Side-chain swaps in a minibinder against an ERCC4 domain-containing protein

The target is an ERCC4 domain-containing protein from Candidatus Dormibacteria.

Target sequence: MIAVDTREKYGWRFAGRSVELERRALPAGDYAAMADGVILGVVERKTMENLATSLSDGSLVFQLQRLGEAGHAAVVVEASYPDLFRTQPGRGSWLADILGRLAARYPEVPIIFAGSRRFAEEWTYRYFGALAGDGSAGDMGAESAPT

Starting binder sequence: HKETPEEKKARQAKERKALRELGPELGGLQAELDRIAEAIGDQDEELLYEVYEVASKAQAARDAIKANPYADSKLIEAKKAKIKARVEEVRKRQ

Modelled complex:
């Protein structure tokens, strides 16, 4: 089961995926993998604009600290790393410096550049499937794993 | 061109008024995008997510105004203009 934070208005729908969605307030992140009322892990969704804003105003630091308390967490960006330079003219190198420092300081919360919204959703589905079980997880989809 | 203190004060008041008016205008654009998203439903996922992207930008601009009533009104106006152009584009594809 995937919990969607109540503040997430225009988020991922997981359409066509074999997964139950529930809206609830999360202590950290925008999405959580849930089993028996327990949070297995969390994901923070970011557009490139959201990432750039949170880098420049310092709020990403606090988000990484809170995500780090979840045990399993990631920031999933709906864009590629080069898009940081293309969409933030005149400040891409500065933002990249901040990003590199934060990634080094908080290695327990990887920052995933998924390249697009579709692949950010897809990556998150597979990540949560792994947290819930072997491979794409039983409650998120069936998988026959050969040995 | 030396601006008097009275002219500077009037200009600044005009700028603050412009910022306060941007919130409702962005709200109107977001409401239109929400109606378009409802009409699309599950019929075109790519278009739906384009609509969500624009709606999210409108919401972020409104939140920025709420968080700082002295925000740069020219910057917010530029974001509104881009959002409005995207709404027109999406409306044509609906």
């Amino acid at each position: 089961m995937i919990a969607v934070d109540t503040r997430e208005k225009y988020g991922w729908r997981f359409a066509g995926r074999s997964v139950e969605l529930e809206r609830r307030a999360l202590p950290a992140g925008d999405y959580a993998a849930m089993a028996d009322g327990v949070i297995l892990g969390v994901v923070e969704r970011k557009t490139m604009e959201n990432l750039a804003t949170s880098l420049s105003d310092g709020s990403l630091v606090f988000q990484l600290q809170r995500l780090g308390e979840a045990g399993h967490a990631a920031v999933v960006v709906e864009a590629s790393y080069p898009d940081l330079f293309r969409t933030q003219p005149g400040r891409g190198s500065w933002l990249a410096d901040i990003l590199g420092r934060l990634a080094a300081r908080y290695p327990e919360v990887p920052i995933i550049f998924a390249g697009s919204r579709r692949f950010a959703e897809e990556w998150t589905y597979r990540y949560f499937g792994a947290l819930a079980g072997d491979g794409s997880a039983g409650d998120m989809g069936a998988e026959s794993a050969p040995t | 061109h030396k601006e008097t203190p009275e002219e500077k004060k009037a200009r600044q008041a005009k700028e603050r008024k412009a910022l306060r008016e941007l919130g409702p205008e962005l709200g109107g654009l977001q409401a239109e995008l929400d109606r378009i998203a409802e009409a699309i439903g599950d019929q075109d996922e790519e278009l739906l997510y384009e609509v969500y992207e624009v709606a999210s930008k409108a919401q972020a601009a409104r939140d920025a105004i709420k968080a700082n009533p002295y925000a740069d009104s020219k910057l917010i106006e530029a974001k509104k203009a881009k959002i409005k152009a995207r709404v027109e584009e999406v409306r044509k594809r609906q």

All structures here were predicted, and every binding outcome was computed from their interfaces rather than measured.

1. The starting binder, the first template, received Asp34Ile/Lys57Arg. Asp34, in helix 1, lay against target Tyr10 and hydrogen-bonded to it, while Lys57, in helix 2, formed a salt bridge with target Glu49. In the prediction, the pair seemed to diminish affinity sharply, and no reliable complex emerged. Isoleucine cannot supply the aspartate's hydrogen bond, a plausible cause, although the arginine may have contributed.

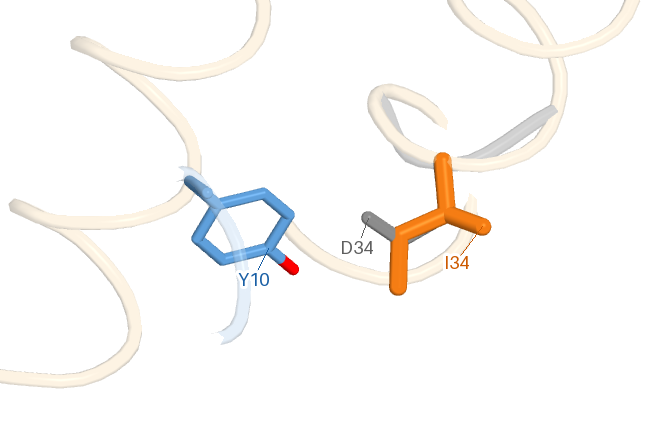
Asp34Ile near target Tyr10, overlaid on the template's pose, with the old side chain gray, the new one orange and target residues blue. These views use one predicted model apiece and draw its polar contacts as dashes; some don't hold up in repeat predictions, and the text doesn't count them.

2. Glu46Met/Tyr49Arg/Ala55Met altered helix 2. Glu46 grazed target Arg118, Tyr49 rested on target Arg117 and hydrogen-bonded to Glu121, and Ala55 sat against target Tyr10. The model suggested that these swaps left affinity far lower than before. The binder's placement became uncertain. An arginine facing Arg117 might have been repelled, and methionine might have crowded Tyr10.

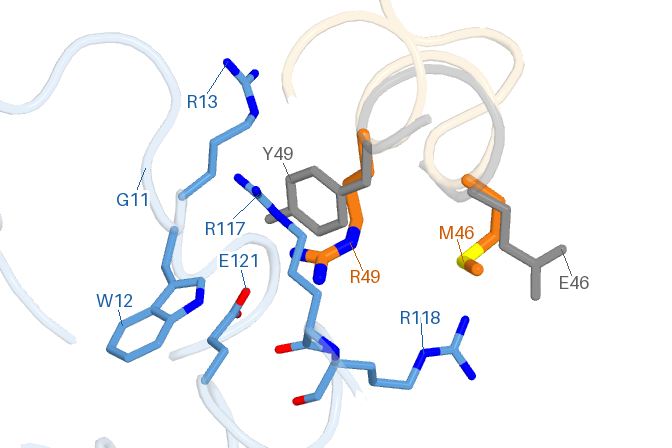
Tyr49Arg and Glu46Met, overlaid on the template's pose, near target Arg13, Arg117, Arg118 and Glu121.

3. Glu46Tyr/Tyr49Glu/Lys79Arg revisited the positions beside target Arg118 and Arg117 and changed Lys79, in helix 3, which had no lasting contact. Once these swaps were introduced, the design became a tighter binder in the model, and all three entered the template. Binder Glu49 formed a salt bridge with Arg117, despite the nearby negative charge of target Glu121. Tyr46 made no stable contact, and Arg79 only brushed target Glu49 and Gln88. The pose shifted, so that binder Glu45 paired with target Arg13, Glu53 leaned on Arg117 and Gln30 on Tyr10, while Lys57 lost its salt bridge. Better charge matching with the target's arginines was the likeliest explanation.

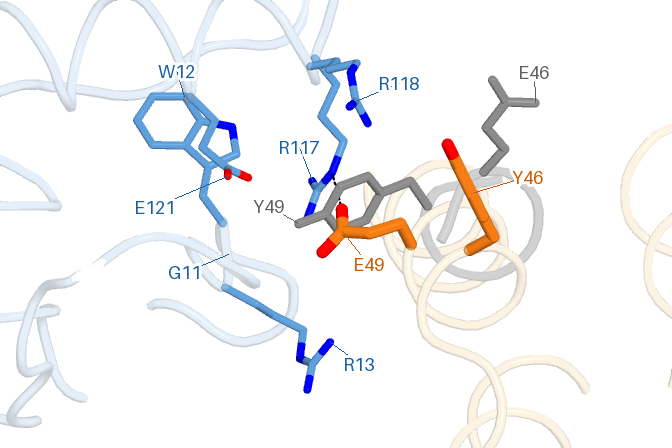
Tyr49Glu and Glu46Tyr near target Arg13, Arg117, Arg118 and Glu121.

4. In Lys2Pro/Tyr52Leu/Leu75Glu, the main contact residue was Tyr52, which lay in helix 2 against target Tyr10 and Arg13. Lys2, in a loop, had no regular partner, and Leu75, in helix 3, skimmed target Thr87, Gln88 and Pro89. The predicted effect on binding was negative. Leu52 kept Arg13 but lost Tyr10, although binder Gln59 now leaned on that ring. Neither Pro2 nor Glu75 engaged the target. Leucine was probably too short to span both partners.

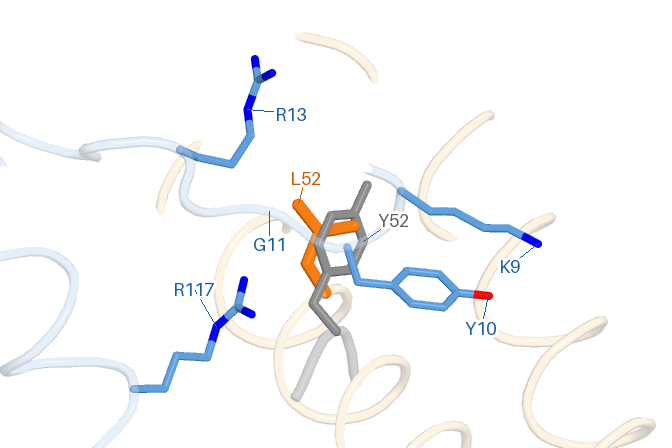
Tyr52Leu near target Tyr10 and Arg13.

5. Tyr52His/Ser56Ile/Lys57Asn replaced the same tyrosine, the now unpaired Lys57, and Ser56, which touched target Tyr10 and hydrogen-bonded to target Arg45. The swaps seemed to diminish predicted affinity greatly, leaving no dependable pose. Histidine offers a smaller ring, and isoleucine adds bulk while removing a hydroxyl, so either could have disturbed the fit around Tyr10.

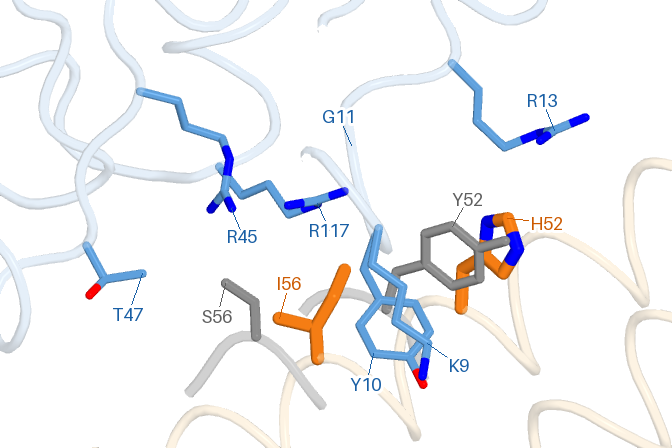
Tyr52His and Ser56Ile near target Tyr10, Arg13 and Arg45.

6. Tyr52Trp/Ala55Lys/Arg79His enlarged two residues that rested on target Tyr10 and replaced the arginine that brushed target Glu49 and Gln88. The model suggested that affinity stayed about where it was, and the template was retained. The binder adopted a different pose, however, with Trp52 and Lys55 making no steady contact and His79 lying on target Phe62. The result therefore did not show that the original site could accommodate these larger side chains.

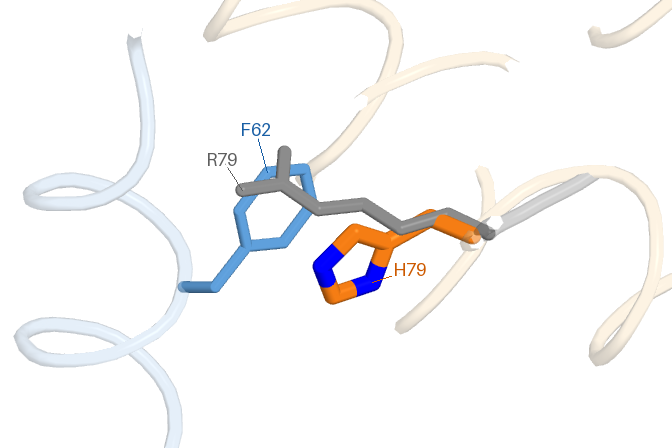
Arg79His near target Phe62, with the template overlaid on the new pose.

7. Ser56Tyr/Ala64Leu/Arg79Leu replaced the serine bonded to target Arg45, an alanine of helix 2 that grazed target Thr53, and the lightly engaged arginine. With these swaps, the design became a much weaker binder in the prediction and could not be placed with confidence. A tyrosine ring may not have fitted where serine sat, though the leucines were not tested separately.

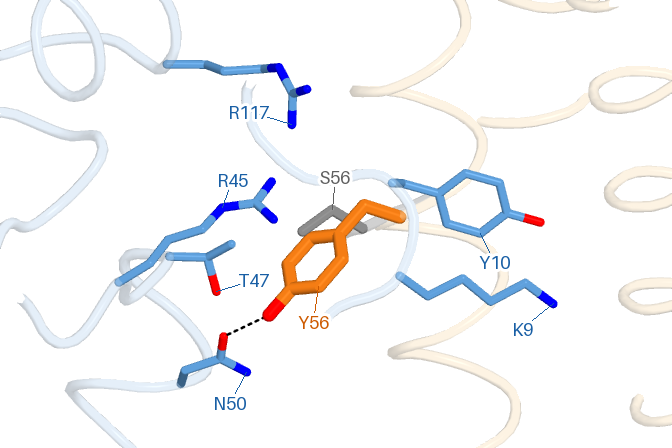
Ser56Tyr near target Tyr10, Arg45, Thr47 and Asn50.

8. Glu49Ile/Tyr52Phe/Ala60Glu changed three residues of helix 2. Binder Glu49 paired with target Arg117, Tyr52 contacted target Tyr10 and Arg13, and Ala60 sat against the target's own Glu49. The computed effect on binding was strongly negative, with no trustworthy pose. Losing a salt bridge and placing an acid beside a target acid were both plausible causes, which obscured any role of the tyrosine hydroxyl.

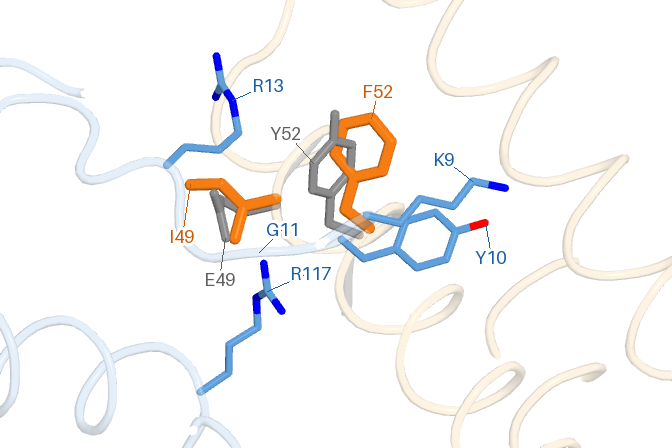
Tyr52Phe and Glu49Ile, overlaid on the template's pose, near target Tyr10, Arg13 and Arg117.

9. Ser56Phe/Arg62Met/Arg79His replaced the serine beside target Tyr10 and Arg45, together with Arg62 of helix 2, which had no stable contact, and the peripheral Arg79. The combination seemed to diminish modelled affinity severely, and the complex was poorly defined. Phenylalanine, bulky and unable to hydrogen-bond to Arg45, was the main suspect.

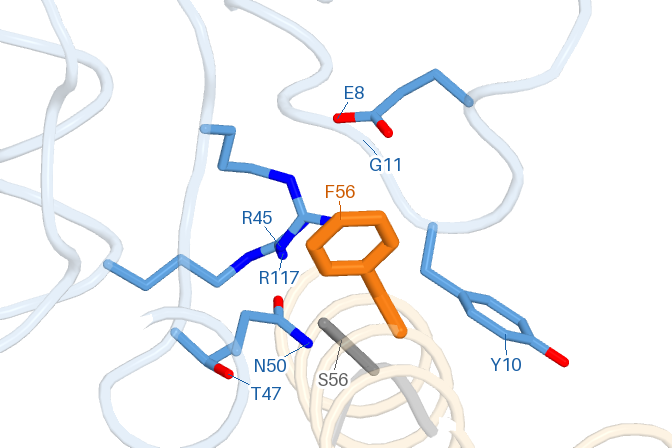
Ser56Phe, overlaid on the template's pose, near target Tyr10, Arg45 and Thr47.

10. Glu53Ala/Arg79Phe removed the helix 2 glutamate that leaned on target Arg117 and put a ring at the position bordering target Glu49 and Gln88. The model suggested that this left affinity far lower than before, and it found no convincing pose. Alanine would have given up both contact and negative charge near Arg117, while phenylalanine may have suited its polar surroundings poorly.

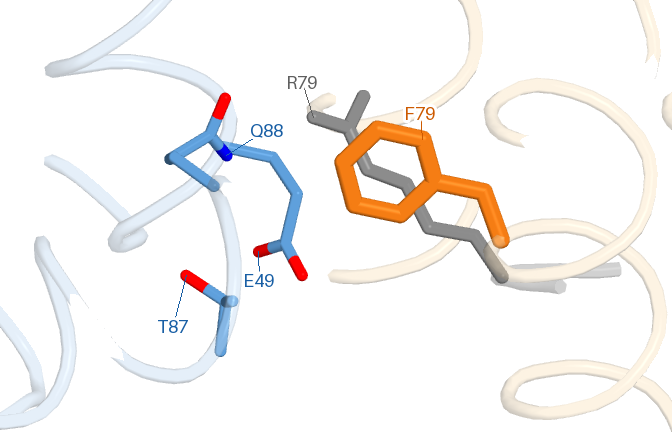
Arg79Phe, overlaid on the template's pose, near target Glu49, Thr87 and Gln88.

11. Ser56Phe/Tyr70Asn again replaced the serine bonded to target Arg45, this time with a loop tyrosine that had no persistent target contact. Once the pair was introduced, the design became a far weaker binder in the model, without a settled pose. Two different combinations containing Phe56 had now fared alike, strengthening the inference that a large side chain did not fit there.

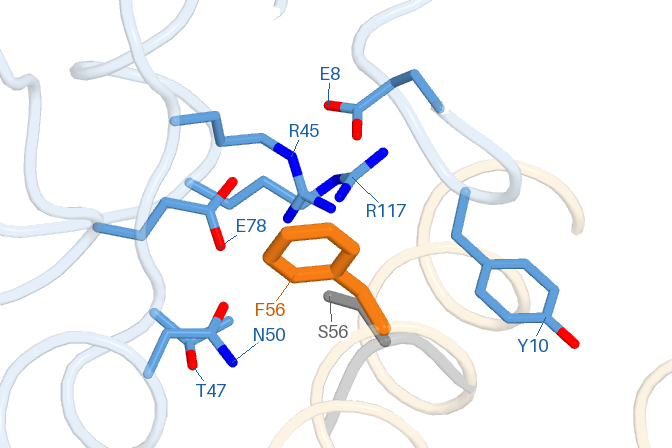
Ser56Phe, overlaid on the template's pose, near target Tyr10, Arg45, Glu78 and Arg117.

12. Glu45Gln/Ser56Val made two modest changes in helix 2, where Glu45 formed a salt bridge with target Arg13 and Ser56 contacted target Tyr10 and Arg45. The predicted effect on binding was negative. Gln45 held Arg13 through a hydrogen bond only, and Val56 still touched Tyr10 but lost the bond to Arg45. Binder Tyr46 gained contact with target Ala15, which apparently did not make up for the weakened polar interactions.

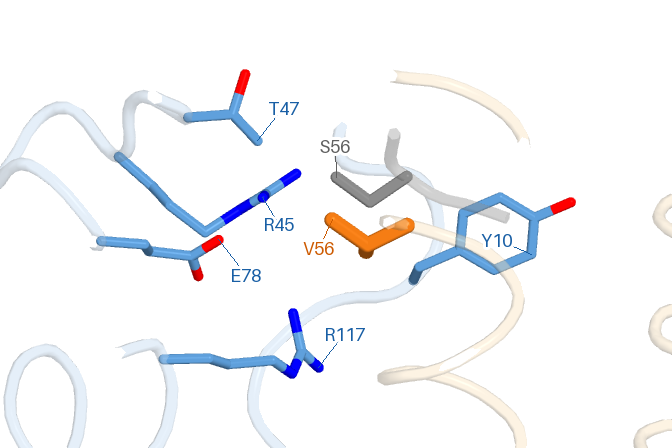
Ser56Val near target Tyr10, Arg45 and Thr47.

13. Tyr46Glu/Glu53Asp restored the original residue at position 46, where tyrosine had no steady partner, and shortened the acid resting on target Arg117. The pair seemed to enhance predicted affinity, and both swaps joined the template. Glu46 made no lasting contact, and Asp53 stayed on Arg117 while lying near the like-charged target Glu78. These contacts did not explain the gain, although extra negative charge near the target's arginines may have helped.

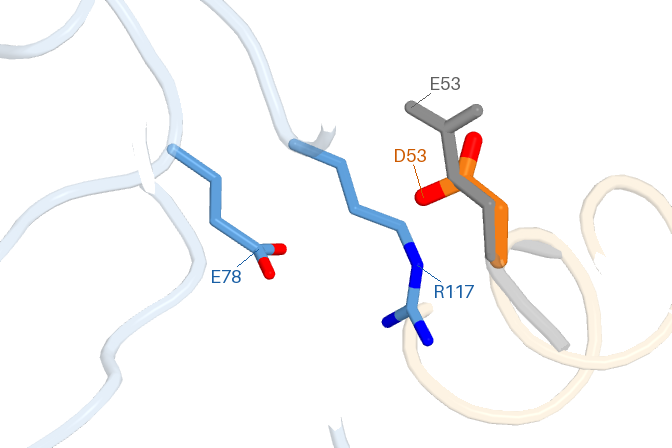
Glu53Asp near target Glu78 and Arg117.

14. In Gln30Glu/Glu49Tyr/Gln59His, the outgoing Gln30 of helix 1 lay against target Tyr10 and hydrogen-bonded to it, binder Glu49 paired with target Arg117, and Gln59 of helix 2 grazed Tyr10. The model suggested that affinity ended far lower than before. Glu30 kept its Tyr10 contacts and added a salt bridge to target Lys9, and His59 lay on Tyr10. Tyr49 rested on Arg117 and bonded to target Glu121, as at the start. Meanwhile, binder Glu45, Asp53 and Ser56 lost their contacts with Ala15, Arg117 and Arg45, respectively. Trading the salt bridge for a bulky ring probably unseated helix 2.

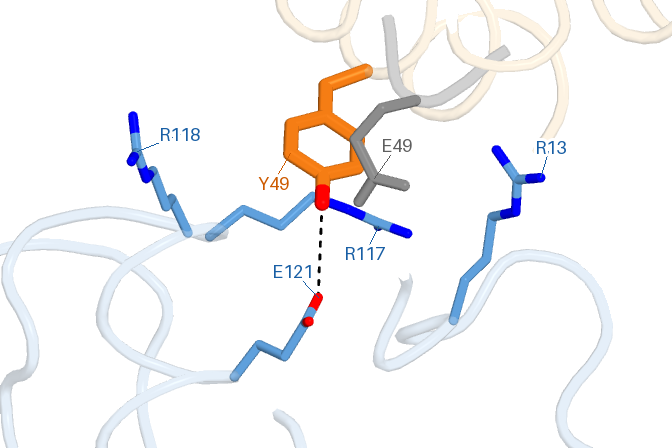
Glu49Tyr near target Arg13, Arg117, Arg118 and Glu121.

15. Gln30Lys/Asp34Ala/Ala60Asp replaced both helix 1 residues that hydrogen-bonded to target Tyr10, of which Asp34 also paired with target Lys9, and the alanine against target Glu49. With these swaps, the design became a much weaker binder in the prediction, and its position was unresolved. Each could have hurt, by bringing a positive charge toward Lys9, deleting a salt bridge or setting two acids together.

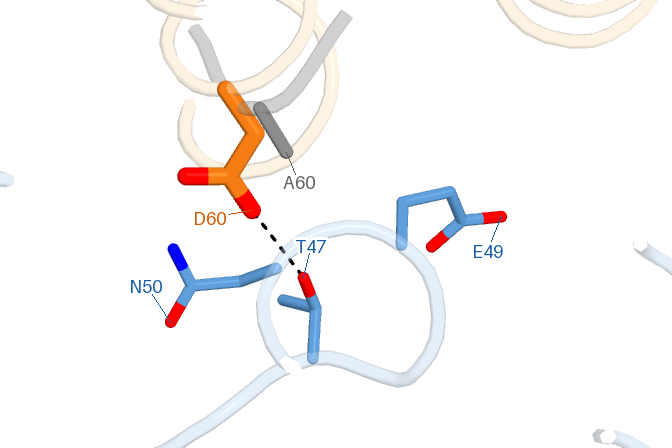
Ala60Asp near target Thr47, Glu49 and Asn50.

16. Leu19Asn/Gln30Glu/Arg79Thr changed a helix 1 leucine with no regular target contact, the glutamine on target Tyr10, and Arg79. In this template, the arginine formed a salt bridge with target Glu49 and a hydrogen bond to the backbone of Thr87. The computed effect on binding was positive, and all three swaps were carried forward. Glu30 kept the hydrogen bond to Tyr10 but no longer lay against it, and neither Asn19 nor Thr79 held a contact. Binder Gln59 settled onto Tyr10 as Ser56 drew away from it. The contacts offered no clear reason for the gain, but the bonds made by Arg79 were apparently dispensable.

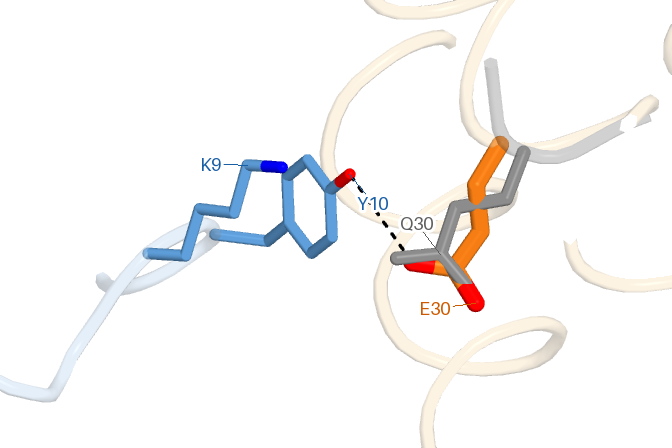
Gln30Glu near target Lys9 and Tyr10.

17. Ala55Ile/Gln59Ala/Ala64Arg altered helix 2, where Ala55 and Gln59 lay against target Tyr10 and Ala64 against target Glu49. The swaps seemed to diminish predicted affinity steeply, and no credible pose remained. Although arginine might have paired with the target glutamate, enlarging two closely packed alanines while trimming Gln59 probably spoiled the fit.

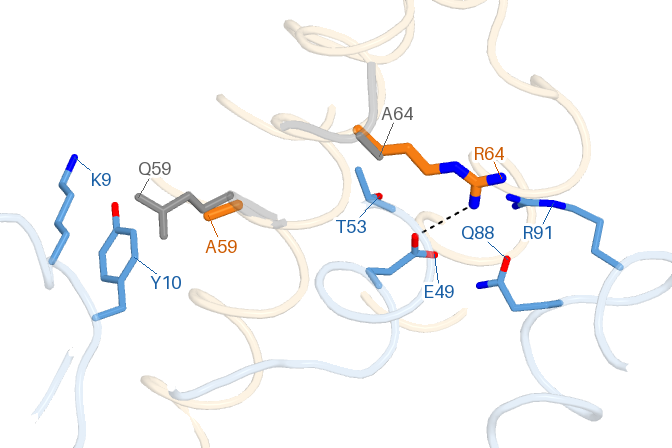
Ala64Arg and Gln59Ala near target Lys9, Tyr10, Glu49 and Thr53.

The best design was variant 16, which differed from the start by Leu19Asn/Gln30Glu/Tyr49Glu/Glu53Asp/Lys79Thr. It was predicted to bind far better than the starting binder, through a confidently modelled interface.

Final binder sequence: HKETPEEKKARQAKERKANRELGPELGGLEAELDRIAEAIGDQDEELLEEVYDVASKAQAARDAIKANPYADSKLIEATKAKIKARVEEVRKRQ

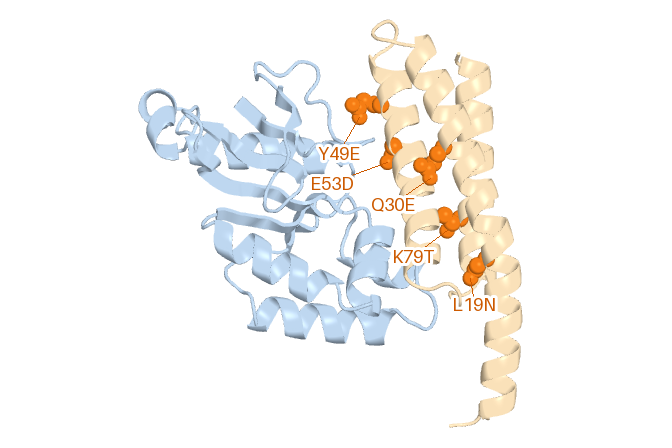
The final complex, with the target pale blue, the binder pale orange and side chains that differ from the start shown as orange spheres.

Because every variant combined swaps, the preferences at single positions remained inferences. The predictions favored a binder that surrounded target Tyr10, with hydrogen-bonding side chains at binder positions 30 and 34 and packing from Tyr52, Ala55 and Gln59. Asp34 also paired with target Lys9, and Tyr52 reached across to target Arg13 alongside Leu48. They also favored acids facing the target's arginines: Glu45 for Arg13, Glu49 for both Arg13 and Arg117, and Asp53 against Arg117. Position 56 was best served by a small, polar serine bonded to target Arg45, and positions 60 and 64 by alanines against target Glu49. Leu75 added a nonpolar contact with target Pro89, whereas position 79 needed no contact.

The predictions argued against bulky or nonpolar residues at binder position 56, replacing Tyr52, and removing the acids at 34, 45, 49 or 53. They also disfavored an acid at position 60, beside the target's glutamate, and enlargement of the interface alanines, which accompanied either a large predicted loss or a different pose.